# Side-chain replacements in a nanobody against a DUF3168 protein

The target is a DUF3168 domain-containing protein from Alphaproteobacteria. The site combines two helical stretches with the loops that follow the first of them.

Target sequence: MTSLVVYDAVRSRIETQWTATPIAWPNEPLTLPVEGTAGFDGCFVALEFDGRLFGQASIGAPDDQRWDEAGTVWAHVMAPAGSGERVQRGHAVAFVDLFRGQEIGAIEFQDCEIGPGGPDEDGSWWRISVRIEFTRQA

Starting nanobody: ELQLVESGGGLVQAGGSLTVSCAASGFIFHINNMGWSRQAPGKERELVAYISLIGDTEYEDTVKGRFTISRDNAKNTLYLQMNSLKPEDTAMYYCARVNQRRGPRYYWGQGTQVTVSG

The two are predicted to dock like this:
């Protein structure tokens, strides 16, 4: 589970810089624009967070109370099934560019990978997942 | 600070051509969908051209075939080439950043006036 510091920083980055699609935040409702809305291509991005905290005791520095954190932000680019992947992959690349070469406070964004496409659990959506790895020294 | 600065407007005769441009700063230009809106006196602002972050375009029916939107991501610049201009194209033209995160919202510059006579 990603720390609140990382969650807040990533959320702030997305909310200030990402305007291309609606965002589905974990455990929050999603409202999509009405079909036919100018500029809306049917895509949205769903966020998922995963991470671990590591204590400095593993380094052998007994008085250092600093924590390291490593984890993954998943950005699932979703489009209605049957839409093709061209627009979705454009959004996936753009989402990588949102974090590429960025350092937010003590958070360093590292490897980003764009996965293969596939249907979601009920087949209504086609999902292309972006994996964004990060580290942080607390 | 986010800024959109339009330029290139002016007076042109009907049937003529004009290109307006928009210099953008303060945000990551190439990951944003962009557009041009216009507003004639006493009328509501309307989006006339749209270009997505991957270069796909859409046009309002009354300008389709006459207007061409384009972008130069290396220069953070948006363009609108307007051909076969008509008096009804007279308006203030605004560069727009299109926000689809919570529904369509627009951030506009200060505009550039295009006046078509004759």
């Amino acid at each position: 589970m990603t720390s609140l510091v990382v969650y807040d920083a990533v959320r702030s980055r997305i909310e200030t810089q990402w305007t291309a699609t609606p965002i589905a935040w974990p455990n929050e409702p999603l409202t999509l624009p009405v079909e036919g809305t100018a500029g809306f291509d049917g895509c949205f991005v769903a966020l998922e967070f995963d991470g671990r905290l590591f204590g400095q005791a593993s380094i052998g520095a007994p008085d250092d109370q600093r924590w390291d954190e490593a984890g993954t932000v998943w950005a699932h680019v979703m489009a209605p099934a049957g839409s093709g992947e061209r627009v979705q992959r454009g959004h996936a690349v753009a989402f990588v560019d949102l974090f590429r070469g960025q350092e937010i406070g003590a958070i360093e964004f590292q490897d980003c990978e764009i996965g293969p496409g596939g249907p979601d659990e009920d087949g209504s959506w086609w999902r292309i997942s972006v994996r964004i790895e990060f580290t942080r020294q607390a | 600070e986010l800024q959109l600065v339009e330029s290139g407007g002016g007076l042109v005769q009907a049937g003529g051509s004009l290109t307006v441009s928009c210099a953008a700063s303060g945000f990551i230009f190439h990951i944003n969908n962009m557009g041009w809106s216009r507003q004639a006196p006493g009328k509501e602002r309307e989006l006339v051209a749209y270009i997505s972050l991957i270069g796909d375009t859409e046009y309002e029916d009354t300008v389709k075939g006459r207007f061409t939107i384009s972008r130069d991501n290396a220069k953070n610049t948006l363009y609108l080439q307007m051909n076969s201009l008509k008096p009804e194209d007279t308006a203030m033209y605004y560069c727009a950043r299109v926000n689809q995160r919570r529904g369509p919202r627009y951030y506009w510059g200060q505009g550039t006036q295009v006046t078509v006579s004759g």

All structures and effects on binding described here are computed, not measured. Numbering runs sequentially along each chain and follows no antibody scheme. Each design makes one replacement in the parent, the best nanobody so far.

## I to V at position 54

I54 in CDR2 rests against the target's helical residues V87 and G90. What happens with valine, one carbon smaller?

Result: Predicted binding is essentially unchanged, and the parent stays. V54 keeps G90, loses V87 and forms a backbone hydrogen bond to target R86. Binder L53 gains contact with target H91, while binder I28 leaves target Q17. These changes may cancel out.

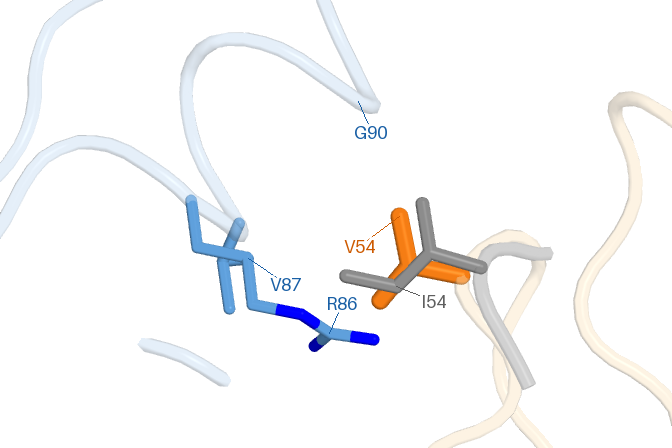
I to V at position 54, with the old side chain gray, the new one orange, and target R86, V87 and G90 blue. In every panel, a dashed line is a polar contact in that particular model; the text counts only contacts that most of the models share.

## I to S at position 54

Can small, polar serine stand in for I54 against target V87 and G90?

Result: The replacement is predicted to impair binding. S54 only grazes target R86 and G90. Since valine is tolerated, the position probably needs some nonpolar bulk to cover the helix.

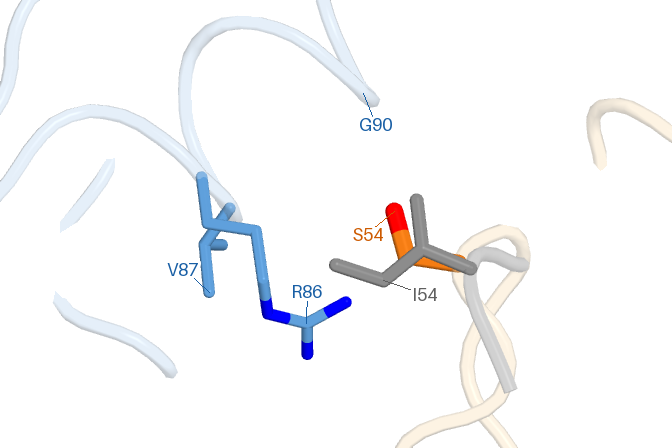
I to S at position 54, beside target R86, V87 and G90.

## H to Y at position 30

H30 in CDR1 hydrogen-bonds to target D97. How does the larger ring of tyrosine fare?

Result: The modelled interaction gets weaker. Y30 lies against D97 without the hydrogen bond, and simple contact is probably a poor substitute next to a carboxylate.

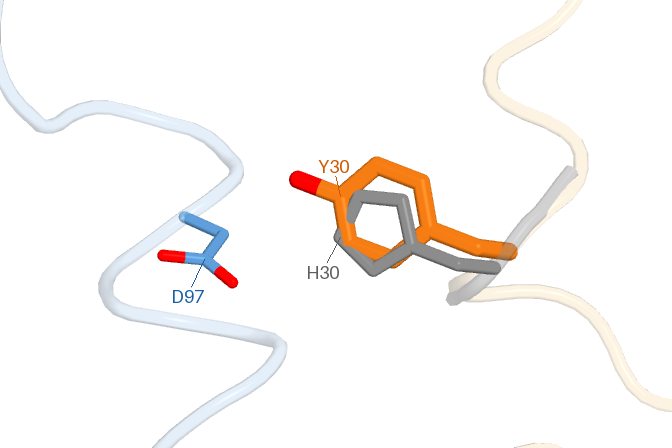
H to Y at position 30, beside target D97.

## N to L at position 99

N99 in CDR3 touches T19 in a target loop. What follows from leucine, similar in size but nonpolar?

Result: This design is inferior by the score. L99 still touches T19, and binder N33 and Q100 gain contacts with target A20, so the contacts do not explain the decline. The position may prefer a polar group.

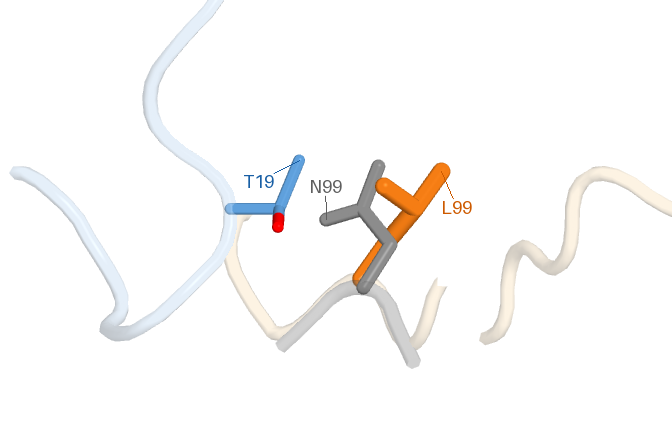
N to L at position 99, beside target T19.

## D to N at position 56

D56 in CDR2 forms a salt bridge with target R86. Asparagine keeps the shape without the charge. Does that matter?

Result: The change is computed to be unfavorable. N56 makes only marginal contact with target R86 and V87, which suggests that charge is what makes aspartate useful here.

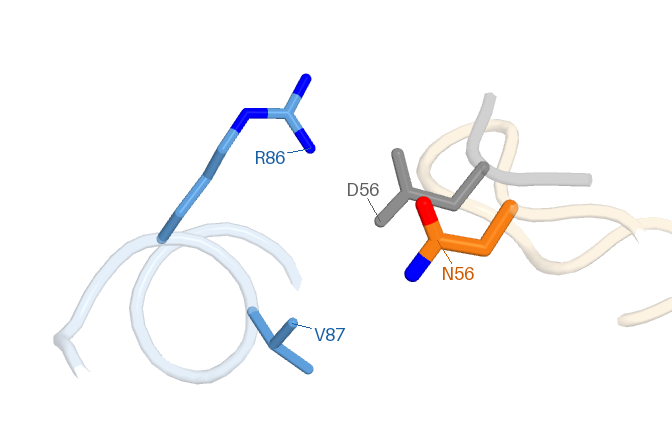
D to N at position 56, near target R86 and V87.

## I to F at position 31

I31 in CDR1 nestles among target W18, A94 and L98. How does phenylalanine suit this hydrophobic patch?

Result: It is predicted to impair binding severely. The nanobody cannot be placed reliably, so no new contacts can be trusted. The rigid ring may be too large for the space isoleucine fills.

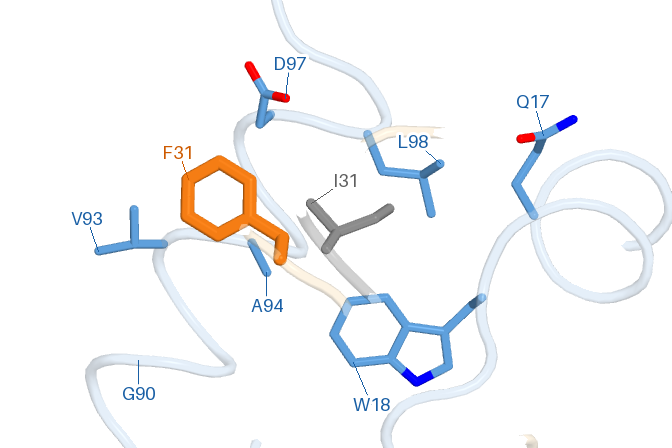
I to F at position 31, with target residues including W18, A94 and L98.

## N to D at position 99

The parent is still the starting nanobody, with N99 against target T19. What does a negative charge do here?

Result: Aspartate is predicted to improve binding, and this design becomes the parent. D99 keeps the T19 contact, while binder R101 stops packing against target E15. No new contact explains the gain. Given the leucine outcome, polarity seems to suit this position, and the charge might steady a CDR3 rich in arginine.

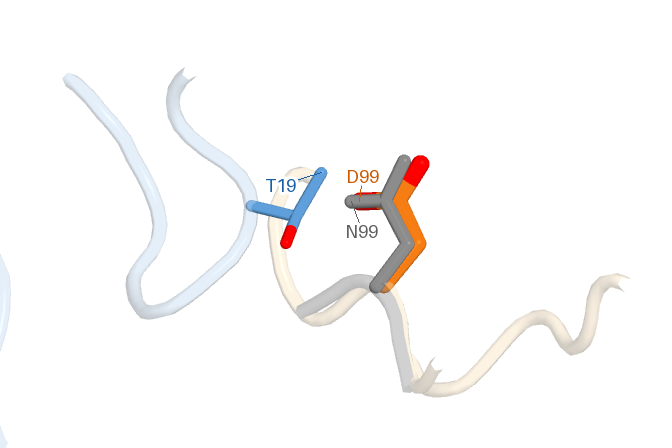
N to D at position 99, beside target T19.

## I to V at position 54, alongside D99

I54 still contacts target V87 and G90. How does valine compare in the new parent?

Result: The two designs are about level by the score, so I54 stays. V54 again trades V87 for a backbone hydrogen bond to target R86, and binder L53 reaches target H91, apparently an even exchange.

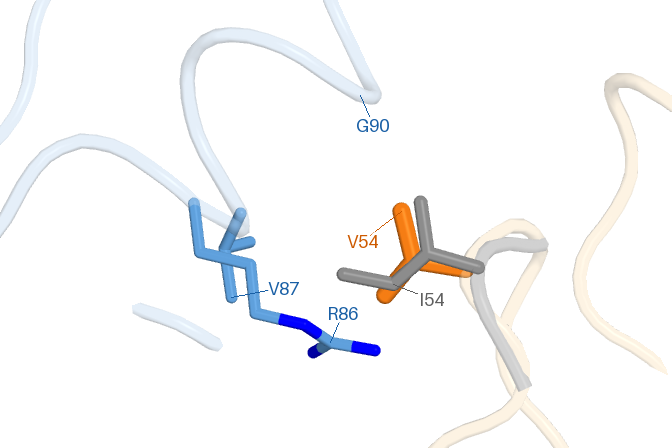
I to V at position 54, near target R86, V87 and G90.

## N to R at position 33

N33 in CDR1 scarcely reaches target A20. What comes of a long, positively charged arginine?

Result: The modelled interaction gets much weaker. R33 forms a salt bridge with target D41 and lies against target G39, hydrogen-bonding to its backbone. Binder R101 also gains a bond to the target's W18 backbone, but binder L53 loses target A94. Accommodating arginine may disturb packing on the helix at a cost the new polar contacts cannot repay.

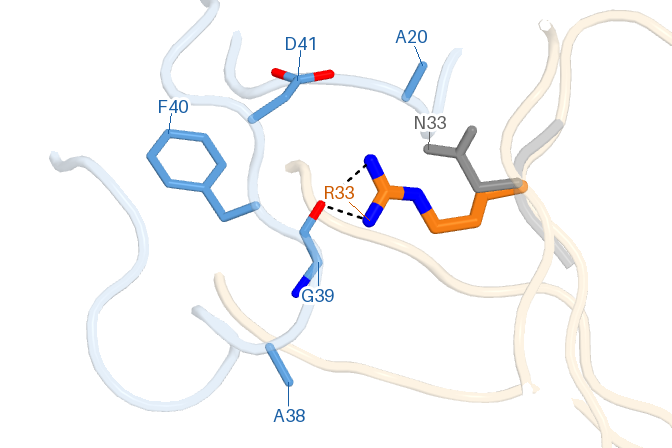
N to R at position 33, with target residues including A20, G39 and D41.

## L to F at position 53

L53 in CDR2 sits against target A94. What is the effect of an aromatic ring here?

Result: It is computed to be strongly unfavorable, although F53 touches target G90 and H91 as well as A94. The contacts alone do not explain this, but the ring may crowd the helix.

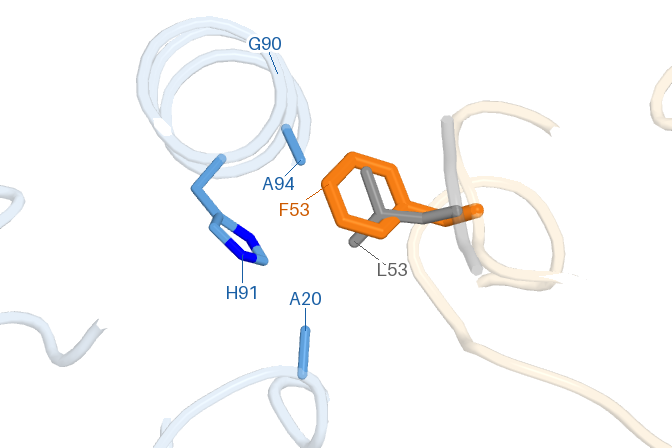
L to F at position 53, near target A20, G90, H91 and A94.

## N to S at position 32

N32 in CDR1 hydrogen-bonds to target T19. How does the shorter serine compare?

Result: The design is superior by the score and becomes the parent, carrying S32 and D99. S32 only brushes T19, while binder R97 gains a hydrogen bond to the backbone of target Q17. A smaller side chain may let CDR3 settle better against the target.

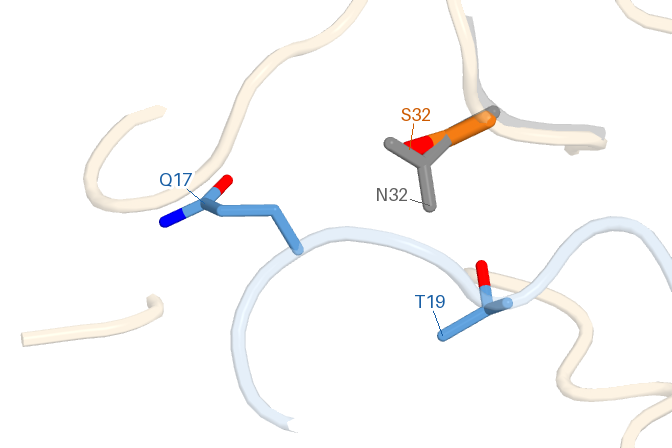
N to S at position 32, near target Q17 and T19.

## V to S at position 98

In this parent, V98 in CDR3 has only slight contact with target T19. Does polar serine make a difference?

Result: The replacement is computed to be roughly neutral and is not kept. S98 makes a backbone hydrogen bond to T19, while binder Q100 loses its bond to the backbone of target G39. One plausibly offsets the other.

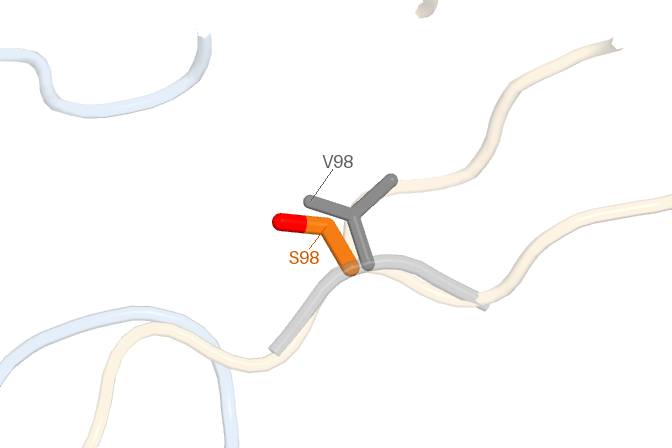
V to S at position 98, with no target residue close enough to draw.

## F to H at position 27

F27 in CDR1 makes only glancing contact with target Q17. What happens with the smaller, more polar ring of histidine?

Result: This design is far inferior by the score, and its placement on the target is uncertain. Lost direct contact is an unlikely explanation. F27 may instead support the shape of CDR1 from within the nanobody.

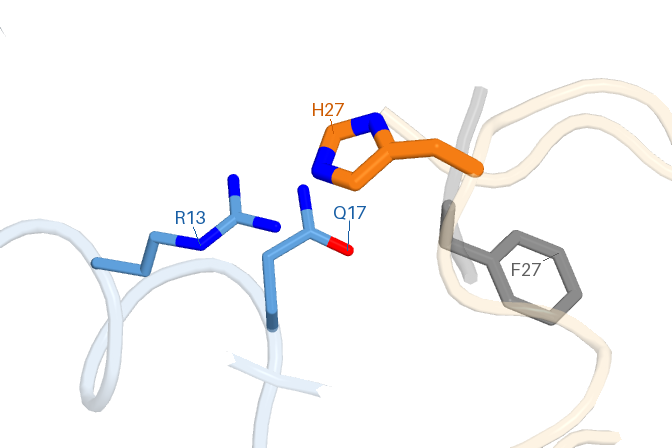
F to H at position 27, laid onto the parent's pose, near target R13 and Q17.

## Q to F at position 100

Q100 in CDR3 shares a backbone-to-backbone hydrogen bond with target T19, bonds to the backbone of target G39 and touches target F40. How does phenylalanine fare among these loop residues?

Result: The modelled interaction gets stronger, and F100 joins S32 and D99 in the parent. It keeps the T19 bond, gives up the G39 bond and packs against target A20, T21, G39 and F40. Binder E58 and R101 gain hydrogen bonds to the target backbone at G39 and W18, respectively. The ring probably fills the space between the loop segments better, while E58 takes over the polar role.

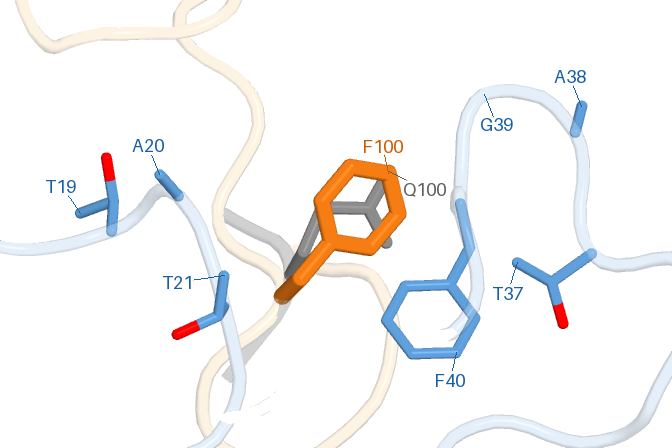
Q to F at position 100, with target residues including T19, A20, T21, G39 and F40.

## I to V at position 54, alongside S32, D99 and F100

I54 continues to lie against target V87 and G90. What does valine do in this setting?

Result: Predicted binding hardly moves, and the parent stays. V54 retains G90 and makes the backbone hydrogen bond to target R86, while binder L53 adds target H91. These gains seem to balance the lost V87 contact.

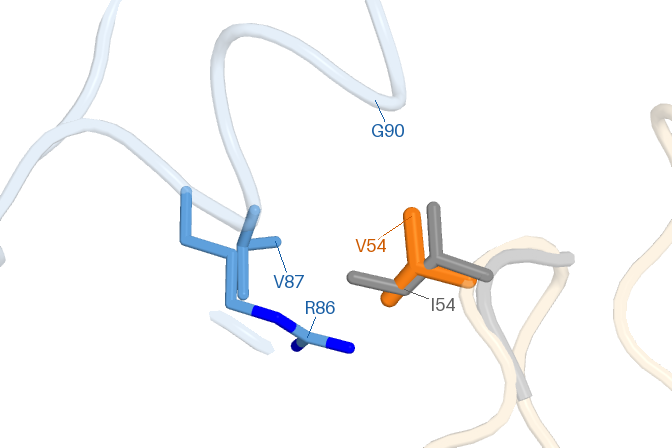
I to V at position 54, with target R86, V87 and G90.

## The resulting nanobody and what the target wants

The best design carries N to S at position 32, N to D at position 99 and Q to F at position 100. It is far superior to the start by the score, and its interface is predicted with confidence.

Final nanobody: ELQLVESGGGLVQAGGSLTVSCAASGFIFHISNMGWSRQAPGKERELVAYISLIGDTEYEDTVKGRFTISRDNAKNTLYLQMNSLKPEDTAMYYCARVDFRRGPRYYWGQGTQVTVSG

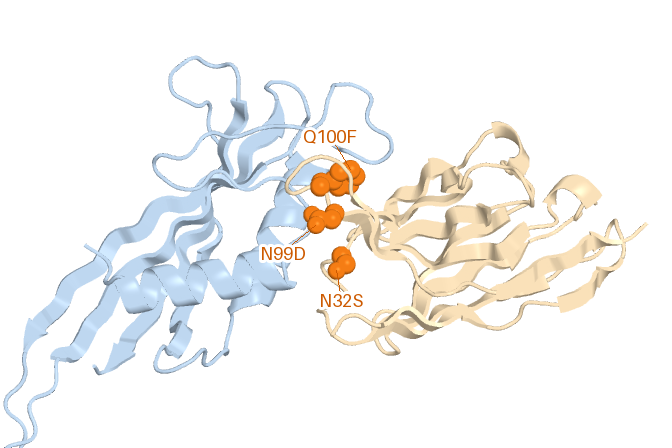
The whole final complex, with the target pale blue, the binder pale orange and the side chains that differ from the start as orange spheres.

Along the target's helices, the predictions favor moderately sized aliphatic side chains on the binder: I31, L53, and isoleucine or valine at 54. They also favor a hydrogen-bonding histidine at 30 for target D97 and a negative charge at 56 for target R86.

At the target's loops, they favor an aromatic ring at binder position 100, aspartate at 99 and a small serine at 32. Binder Y50, E58, R97 and R101 supply hydrogen bonds to the target backbone.

The predictions argue most strongly against phenylalanine at 31 or 53, arginine at 33 and histidine in place of F27. They also disfavor tyrosine at 30, serine at 54, asparagine at 56 and leucine at 99. Added contacts alone are a poor guide: phenylalanine gains them at both 53 and 100, yet is predicted to improve binding only at 100, among the loops.